Engineer: The target is a Roadblock/LC7 domain protein: MKHELDRILQTLCQALPEATGAVVASSEGLVVASYPEDLEPTRVAVMAALAHELGQRVASTLSQGNFHEATVCGEQGCVSLYSIDGGVLLAVQLPAGVNLGLVHLEARSSAYRIRQALRPSSPGF

The starting antibody Fv, numbered sequentially along each chain, is: VH: QVQLVQSGAEVKKPGASVKVSCKASGYTFTSLEISWVRQAPGQGIEWMGWIILITGTTNYAQKVQGRVTMTTDRSTSTAYMDLRSLRSDDTAVYYCARLELTVTLDDISLNPLAVWGQGTTVTVSS VL: DVVMTQSPLSLPVTLGQPASISCRSSQSLYDDFFGNQLNWFQQRPGQSPRRLIYKVSKRASGVPDRFSGSGSGTDFTLKISRVEAEDVGFYYCMQSKKYPLTFGGGTKVEIK

Predicted starting complex, target first:
Amino acid sequence: MKHELDRILQTLCQALPEATGAVVASSEGLVVASYPEDLEPTRVAVMAALAHELGQRVASTLSQGNFHEATVCGEQGCVSLYSIDGGVLLAVQLPAGVNLGLVHLEARSSAYRIRQALRPSSPGF
Amino acid sequence: QVQLVQSGAEVKKPGASVKVSCKASGYTFTSLEISWVRQAPGQGIEWMGWIILITGTTNYAQKVQGRVTMTTDRSTSTAYMDLRSLRSDDTAVYYCARLELTVTLDDISLNPLAVWGQGTTVTVSS
Amino acid sequence: DVVMTQSPLSLPVTLGQPASISCRSSQSLYDDFFGNQLNWFQQRPGQSPRRLIYKVSKRASGVPDRFSGSGSGTDFTLKISRVEAEDVGFYYCMQSKKYPLTFGGGTKVEIK
């Protein structure tokens, strides 16, 4: 399981060479998987959980449904956050000036693959 | 919130194995980290390892490395700790406990043993 | 491994009087993201441990305000301002900065 997630994150970062890291985290902030190997993923996971909680509150309060994704940008870069069904999140670290459209495309594809890898033997849905 | 209910007391001979269960009520599919700790009679508390339920990823304390296997069953929301090659000094109360992260604007705190099961007494005697 | 040293090992107290338990770690428990990762647990006779204090001084839900924690780095203290009969039991500090998680040896609080 963890090795499959690591492979998915590696592929994502290969498709997005500007990305400085990627983390799969629980909505409570637990690191589930990360890439590259020298990334310090704990801060990313915890901040992703906080951003997800705020994002879910925004979406619920404004009647937009369940949280899907958010991007938080500062002067030195962005972190893009994507919901993976069941309270698991994908966070992608990016430098300034990246093409966010390409990031969303690749990250949503990776989020789908991670969701499939994490599913128990579920007959549907 | 999450409550942890453990299996009942066990009496074992040296060299046998024991498997203790820890059922989480209120568990969701989201990642939950469960630690196992033990407390020998009249002694302190010793951490044995943790398991992440969603991936099955484990981290074992060096003292029990090679004798312990921690597993999960997602369909029943249950974590297991299997301790092999039992010795008399494995006599203890075994607890499961869950991680809690507090994530607020004012407080980011890691609490690995925030909620405890009721304990499972394992006695190893010849 | 981080070694946790508690004192005293036994603490007989008179009802209504204060109690103080010391905990020292072999390494700093300060983390620049999580702060000082020192926790206190209470174990009443015949019960499992329960969390009293986390992050040195923060009381867990349902813990009376007569319990307080202080300290930083390597030196930490749990205080009970007025000991009540229900406070009898064992108290343990635990560091959560590094795995393996390690506990102090415990302090037995008894009523004289």
């Amino acid at each position: 399981m963890k090795h499959e997630l690591d492979r998915i994150l590696q592929t994502l970062c290969q498709a997005l060479p500007e990305a400085t890291g990627a983390v799969v985290a629980s909505s409570e902030g637990l690191v589930v998987a990360s890439y590259p190997e020298d990334l310090e993923p704990t801060r990313v996971a915890v901040m992703a959980a906080l951003a997800h909680e705020l994002g879910q509150r925004v979406a619920s309060t404004l009647s937009q449904g369940n949280f899907h994704e958010a991007t938080v940008c500062g002067e030195q870069g962005c972190v893009s956050l994507y919901s993976i069904d069941g309270g698991v999140l994908l966070a992608v670290q990016l430098p300034a000036g990246v093409n966010l459209g390409l990031v969303h495309l690749e990250a949503r594809s990776s989020a789908y693959r991670i969701r499939q890898a994490l599913r128990p033997s579920s007959p549907g849905f | 919130q999450v409550q942890l209910v453990q299996s009942g007391a066990e009496v074992k001979k040296p060299g046998a194995s024991v498997k203790v269960s820890c059922k989480a009520s209120g568990y969701t599919f989201t990642s939950l980290e469960i630690s196992w700790v033990r407390q020998a009679p009249g002694q302190g508390i010793e951490w044995m390892g943790w398991i992440i339920l969603i991936t099955g990823t484990t981290n074992y304390a060096q003292k029990v490395q090679g004798r312990v296997t921690m597993t999960t069953d997602r369909s029943t929301s249950t974590a297991y700790m299997d301790l092999r090659s039992l010795r008399s000094d494995d006599t203890a109360v075994y607890y499961c406990a869950r991680l809690e992260l507090t994530v607020t604007l004012d407080d980011i705190s890691l609490n690995p043993l925030a909620v405890w099961g009721q304990g499972t007494t394992v006695t190893v005697s010849s | 491994d981080v070694v946790m040293t508690q004192s005293p090992l036994s603490l007989p107290v008179t009802l209504g009087q204060p109690a103080s338990i010391s905990c020292r770690s072999s390494q700093s428990l300060y983390d620049d993201f999580f702060g000082n990762q020192l926790n206190w647990f209470q174990q009443r006779p015949g019960q499992s441990p329960r969390r009293l204090i986390y992050k040195v001084s923060k009381r867990a839900s349902g813990v009376p305000d007569r319990f307080s924690g202080s300290g930083s780095g390597t030196d930490f203290t749990l205080k009970i301002s007025r000991v009540e009969a229900e406070d009898v039991g064992f108290y343990y500090c635990m560091q959560s900065k590094k795995y393996p998680l390690t506990f102090g040896g415990g302090t037995k609080v008894e009523i004289k």

Analyst: All structures and binding outcomes here are computed predictions, and none has been measured.

Engineer: Rate VL F33L as positive, negative or null for affinity.

Analyst: Null, by prediction. In CDR-L1, phenylalanine lies against target R43, V46 and M47. Leucine keeps the first two, which seems to be enough. The parent retains phenylalanine.

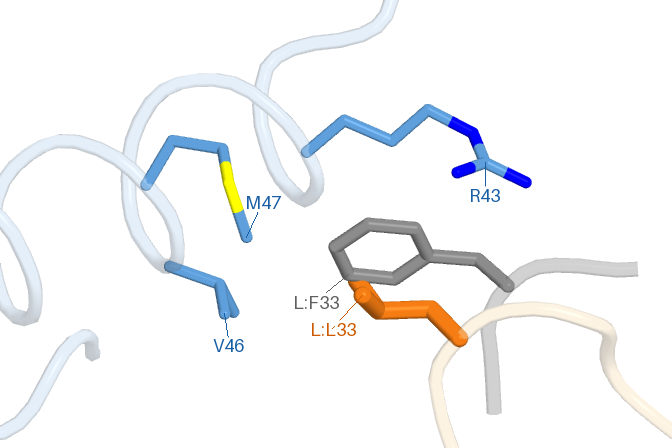
VL F33L is shown with the old side chain gray, the new one orange, and target R43, V46 and M47 blue. Each close-up shows one of several predicted models, with close polar atoms joined by dashes; a bond that most other predictions lack is treated as absent in the text.

Engineer: Would I regret ordering VH E33Y, T55D and L101N together?

Analyst: Probably; predicted binding gets worse. The original residues, one in each VH CDR, graze target L30 and contact M1 and G29, respectively. The mutant cannot be placed reliably, so contacts cannot show which change hurts.

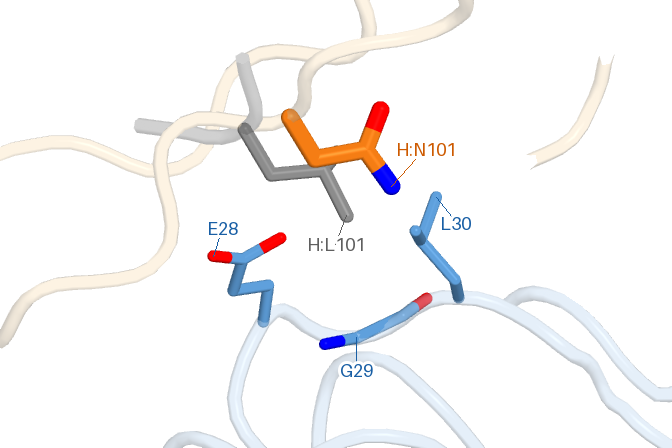
VH L101N appears beside target E28, G29 and L30.

Engineer: Does VH F29Y with L101E enhance binding?

Analyst: No, modelled binding is about the same, so the parent stays. Neither ring at VH 29 steadily touches the target. VH 101 shifts from target G29 to E28, while VH L110 gains target V46, possibly offsetting the cost of bringing two acids together.

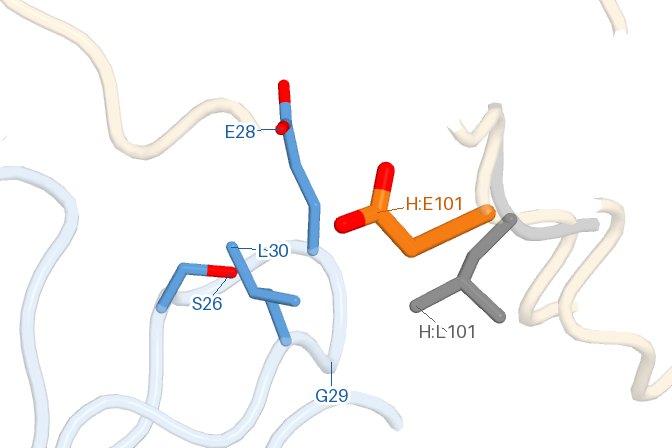
VH L101E is drawn with target S26, E28, G29 and L30.

Engineer: Does VH S31T with L99R damage the interface?

Analyst: No, binding is predicted to benefit, and this becomes the parent. Both old residues only skim the target. Threonine in CDR-H1 now rests against target S26 and G87, while arginine in CDR-H3 lies on target L30 and hydrogen-bonds to the G29 backbone. VH L101 moves from target G29 to V46, which VH V103 and I108 release. The added methyl and the long hydrogen-bond donor could each help, but neither is tested alone.

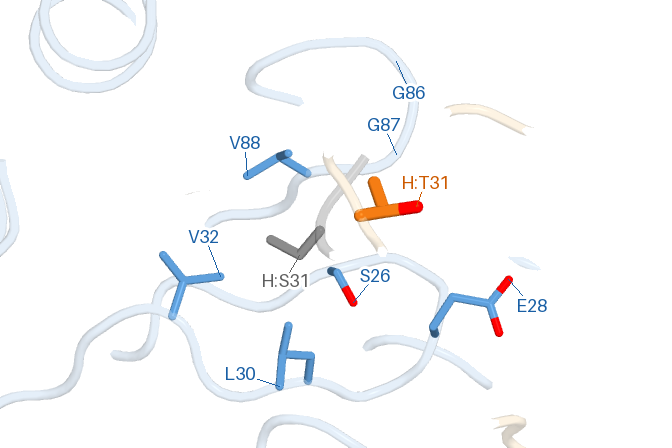
VH S31T sits among target S26, E28, L30 and G87.

Engineer: Do VH R99K and L101R make a better or a worse binder?

Analyst: A far worse one, as computed, with no dependable bound arrangement. In the parent, VH R99 holds the target's G29 backbone and L30, and VH L101 touches target E28 and V46. Lysine may miss that hydrogen bond, or arginine may sit badly beside nonpolar V46.

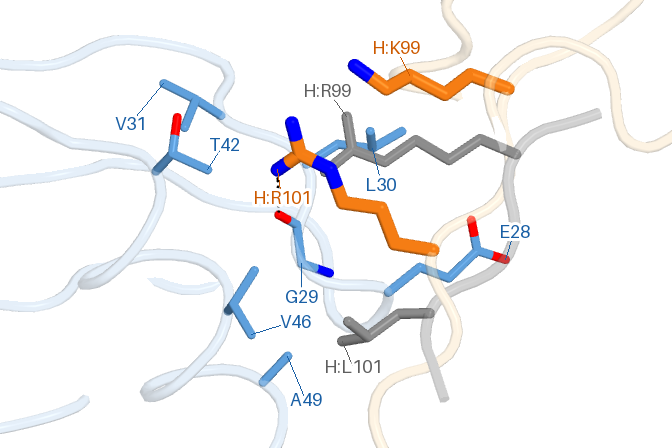
VH R99K and L101R appear with target E28, G29, L30 and V46.

Engineer: How does VH T55V with VL Y99F look?

Analyst: Unremarkable, with predicted binding essentially unchanged. VH 55, in CDR-H2, trades target M1 for K2, and VL 99, in CDR-L3, has no lasting contact either way. Neither change is kept.

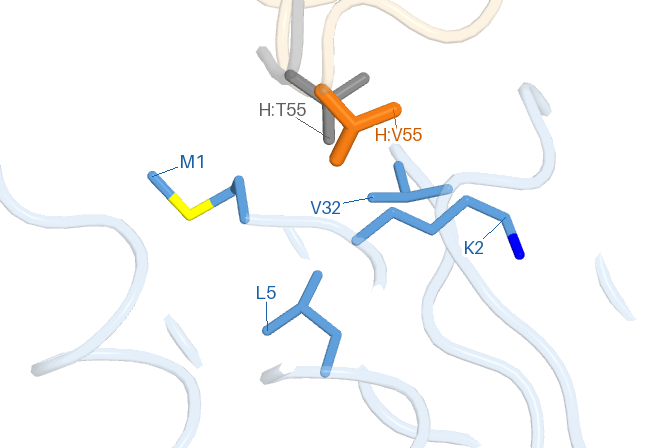
VH T55V is shown near target M1, K2, L5 and V32.

Engineer: How would you rate VH I108W for affinity?

Analyst: Positive, by prediction, and it joins the parent. Isoleucine in CDR-H3 hardly reaches target V46 and M47, whereas tryptophan settles against both. Its broad ring probably covers this nonpolar helix surface better, and the gain comes despite losing the salt bridge from VH R98 to target E28.

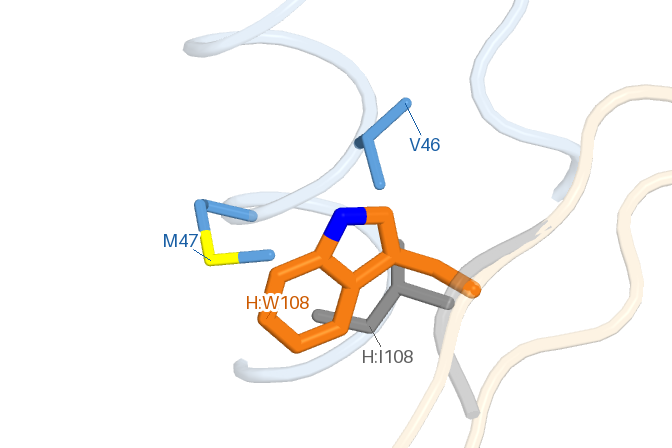
VH I108W is drawn beside target V46 and M47.

Engineer: Would I regret ordering VH T55A with VL F33V?

Analyst: Probably; computed binding is far worse, and no trustworthy complex emerges. The parent's threonine touches target M1, and its phenylalanine spans target R43, V46 and M47. Shortening both may remove too much packing, though their shares cannot be separated.

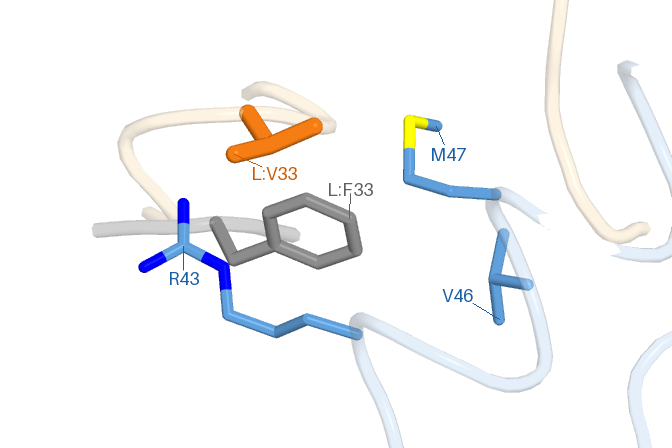
VL F33V appears with target R43, V46 and M47.

Engineer: Does VH E33D with W108F enhance binding?

Analyst: No, it reduces predicted binding. VH 33 stays on target L30, while phenylalanine keeps target V46 but swaps M47 for L50. VH L101 slides from target V46 to A49 and L50. VH R99 now leans on target E28 but loses its hydrogen bonds to the E28 and G29 backbone, so a rearranged CDR-H3 may be the cost.

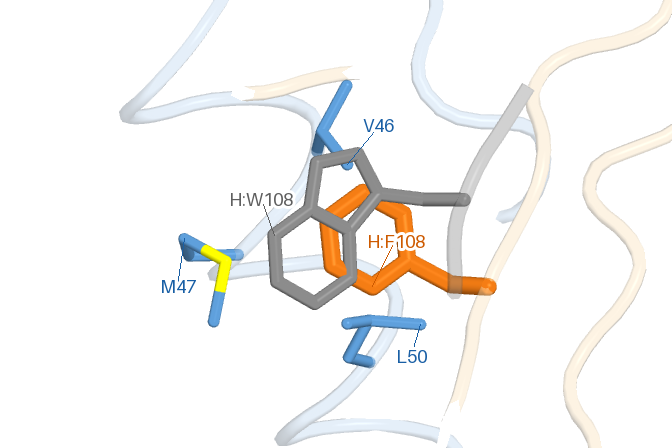
VH W108F is shown with target V46, M47 and L50.

Engineer: Does VH W108R with VL F33Y damage the interface?

Analyst: Yes, binding is expected to suffer badly, and the mutant's placement is uncertain. Both parent rings cover target V46 and M47, with VL F33 also touching R43. Adding a charge and a hydroxyl plausibly suits this greasy patch poorly, especially with positive R43 nearby.

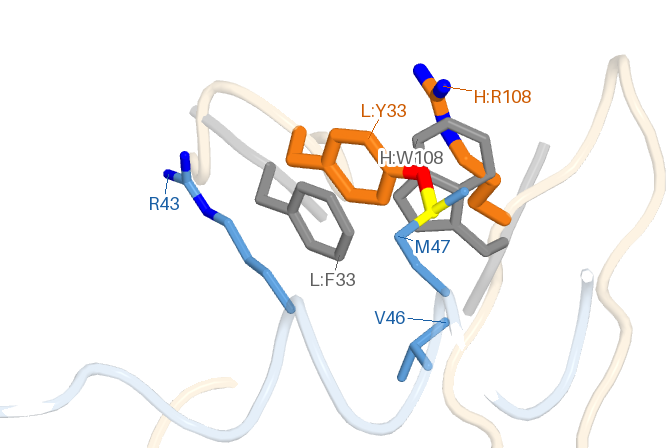
VH W108R and VL F33Y are drawn with target R43, V46 and M47.

Engineer: Is the VH I52L mutant a better or a worse binder?

Analyst: Worse, as modelled. Both isomers contact target L30 from CDR-H2, but VH R99 loses its hydrogen bond to the target's E28 backbone. Isoleucine's branching may help keep the neighbouring residues aligned.

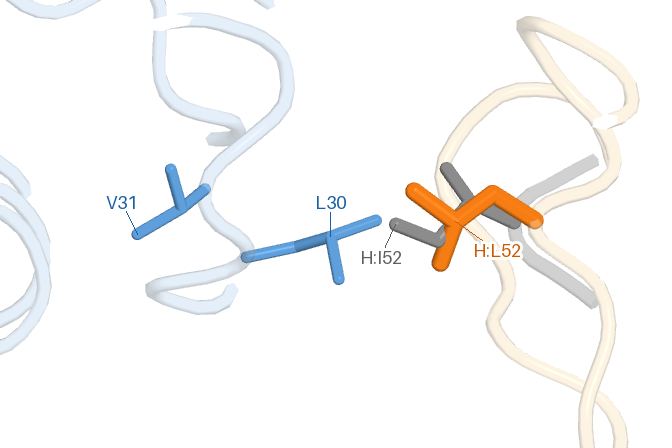
VH I52L sits beside target L30 and V31.

Engineer: How does VH L105I look for binding?

Analyst: Much the same in the predictions, so leucine stays. This CDR-H3 residue goes from resting on target L50 to merely brushing it, suggesting that this contact has some slack.

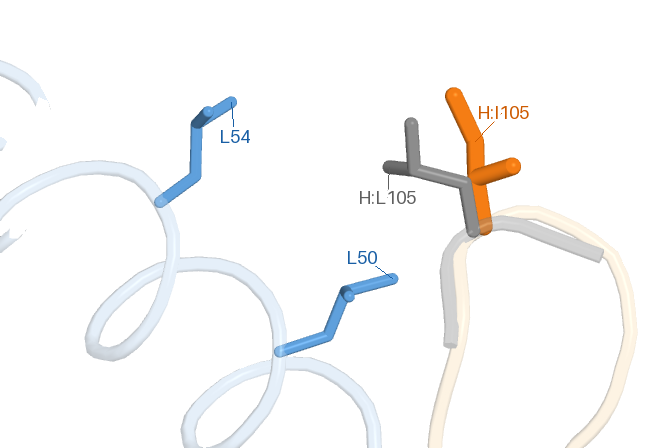
VH L105I appears near target L50 and L54.

Engineer: Rate VH Y27K with VL F33M for affinity.

Analyst: Negative, by prediction. Lysine in CDR-H1 forms a salt bridge with target E28, where tyrosine has no stable contact, and methionine keeps target R43, V46 and M47. However, VH R99 loses its bond to the E28 backbone. That loss, or methionine's flexibility, may outweigh the new charge pair.

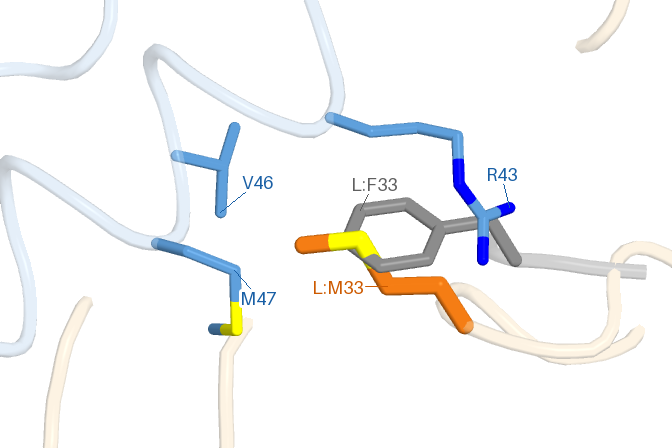
VL F33M is shown beside target R43, V46 and M47.

Engineer: Is VH W108M something I'd regret ordering?

Analyst: Probably; modelled binding gets worse. Methionine retains target V46 and M47 and adds L50, so the contacts alone don't explain the drop. A broad, rigid ring may fit more snugly than a flexible chain.

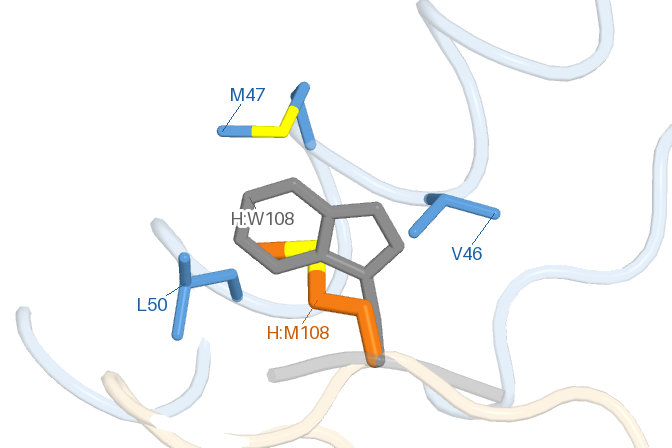
VH W108M is drawn near target V46, M47 and L50.

Engineer: Does VH E33M with T55V enhance binding?

Analyst: Yes, predicted binding improves, and both changes carry forward. Methionine keeps glutamate's contact with target L30 without putting a charge against it. Valine keeps target M1 and adds V32. Both plausibly match their nonpolar partners better. VH T55V is also in an earlier neutral mutant, but the parent and companion change differ there, so credit remains unresolved.

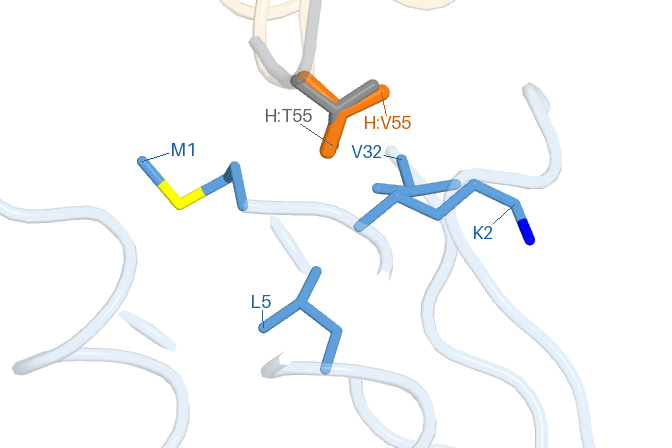
VH T55V appears among target M1, K2, L5 and V32.

Engineer: Does VH Y27N with VL F33W damage the interface?

Analyst: Yes, computed binding suffers. In this parent, VH Y27 lies against target E28 and hydrogen-bonds to it, and asparagine does neither. Tryptophan keeps target R43, V46 and M47. VH L110 replaces VH L101 on target V46, and VH L105 leaves target L50. The missing tyrosine or crowding by the larger ring could be responsible.

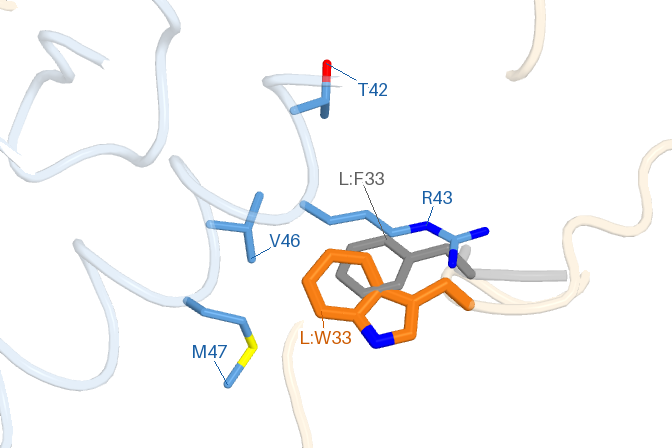
VL F33W is shown with target T42, R43, V46 and M47.

Engineer: Do VH L32S, VH E100D and VL D31N make a better or a worse binder?

Analyst: A better one, as predicted, and all three are kept. Before and after, VH 32 and 100 only graze the target around E28 and L30, and VL 31 makes no persistent contact. The benefit looks indirect: VH T31 replaces its packing against target S26 with a backbone hydrogen bond and also bonds to target E28, while VH R98 regains its E28 salt bridge. Smaller side chains may let the loops settle, but no single change can be credited.

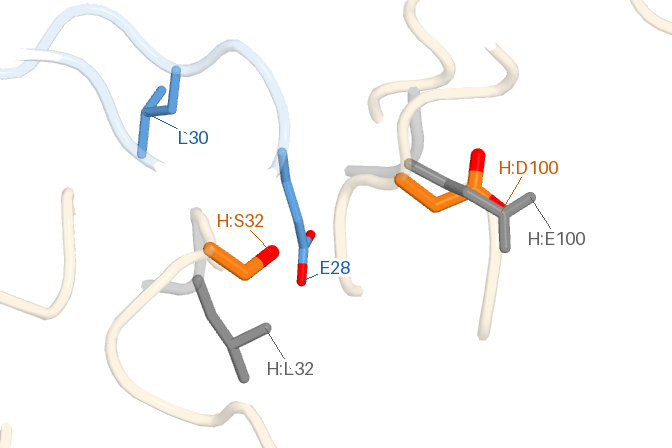
VH L32S and E100D are drawn with target E28 and L30.

Engineer: Which design is best overall?

Analyst: That last mutant, which has a confidently modelled interface and is predicted to bind far better than the start. It carries VH S31T, L32S, E33M, T55V, L99R, E100D and I108W, plus VL D31N: VH: QVQLVQSGAEVKKPGASVKVSCKASGYTFTTSMISWVRQAPGQGIEWMGWIILIVGTTNYAQKVQGRVTMTTDRSTSTAYMDLRSLRSDDTAVYYCARRDLTVTLDDWSLNPLAVWGQGTTVTVSS VL: DVVMTQSPLSLPVTLGQPASISCRSSQSLYNDFFGNQLNWFQQRPGQSPRRLIYKVSKRASGVPDRFSGSGSGTDFTLKISRVEAEDVGFYYCMQSKKYPLTFGGGTKVEIK

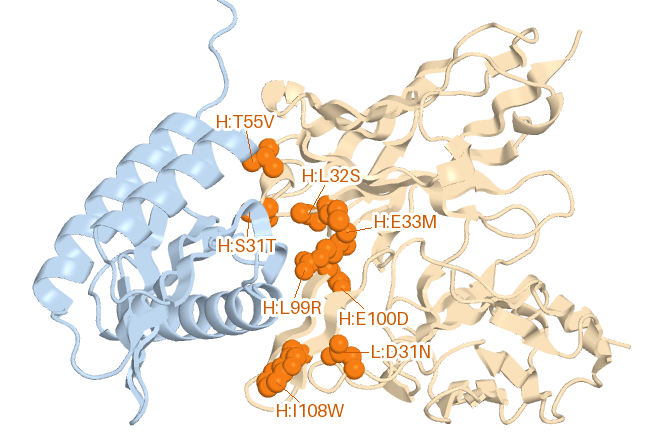
The final complex shows the target in pale blue and the binder in pale orange, with side chains that differ from the start as orange spheres.

Engineer: What does this target want from a binder?

Analyst: The predictions favor nonpolar cover over target V46, M47 and L50. Tryptophan is preferred at VH 108, and phenylalanine or leucine at VL 33, supported by VH L101, V103, L105 and VL F34. Beside them, VL D32 pairs with target R43. A second nonpolar patch, target M1, L30 and V32, suits VH M33, I52, I54 and V55.

Around target S26, E28 and G29, they favor hydrogen bonds from VH T31 and R99 and a positive charge at VH 98.

They argue against replacing VH W108 or I52, even with another hydrophobic residue, and against disturbing VH R99's bonds to the target backbone. Valine, methionine, tyrosine and tryptophan at VL 33, and asparagine or arginine at VH 101, also call for caution, though each appears only alongside other changes.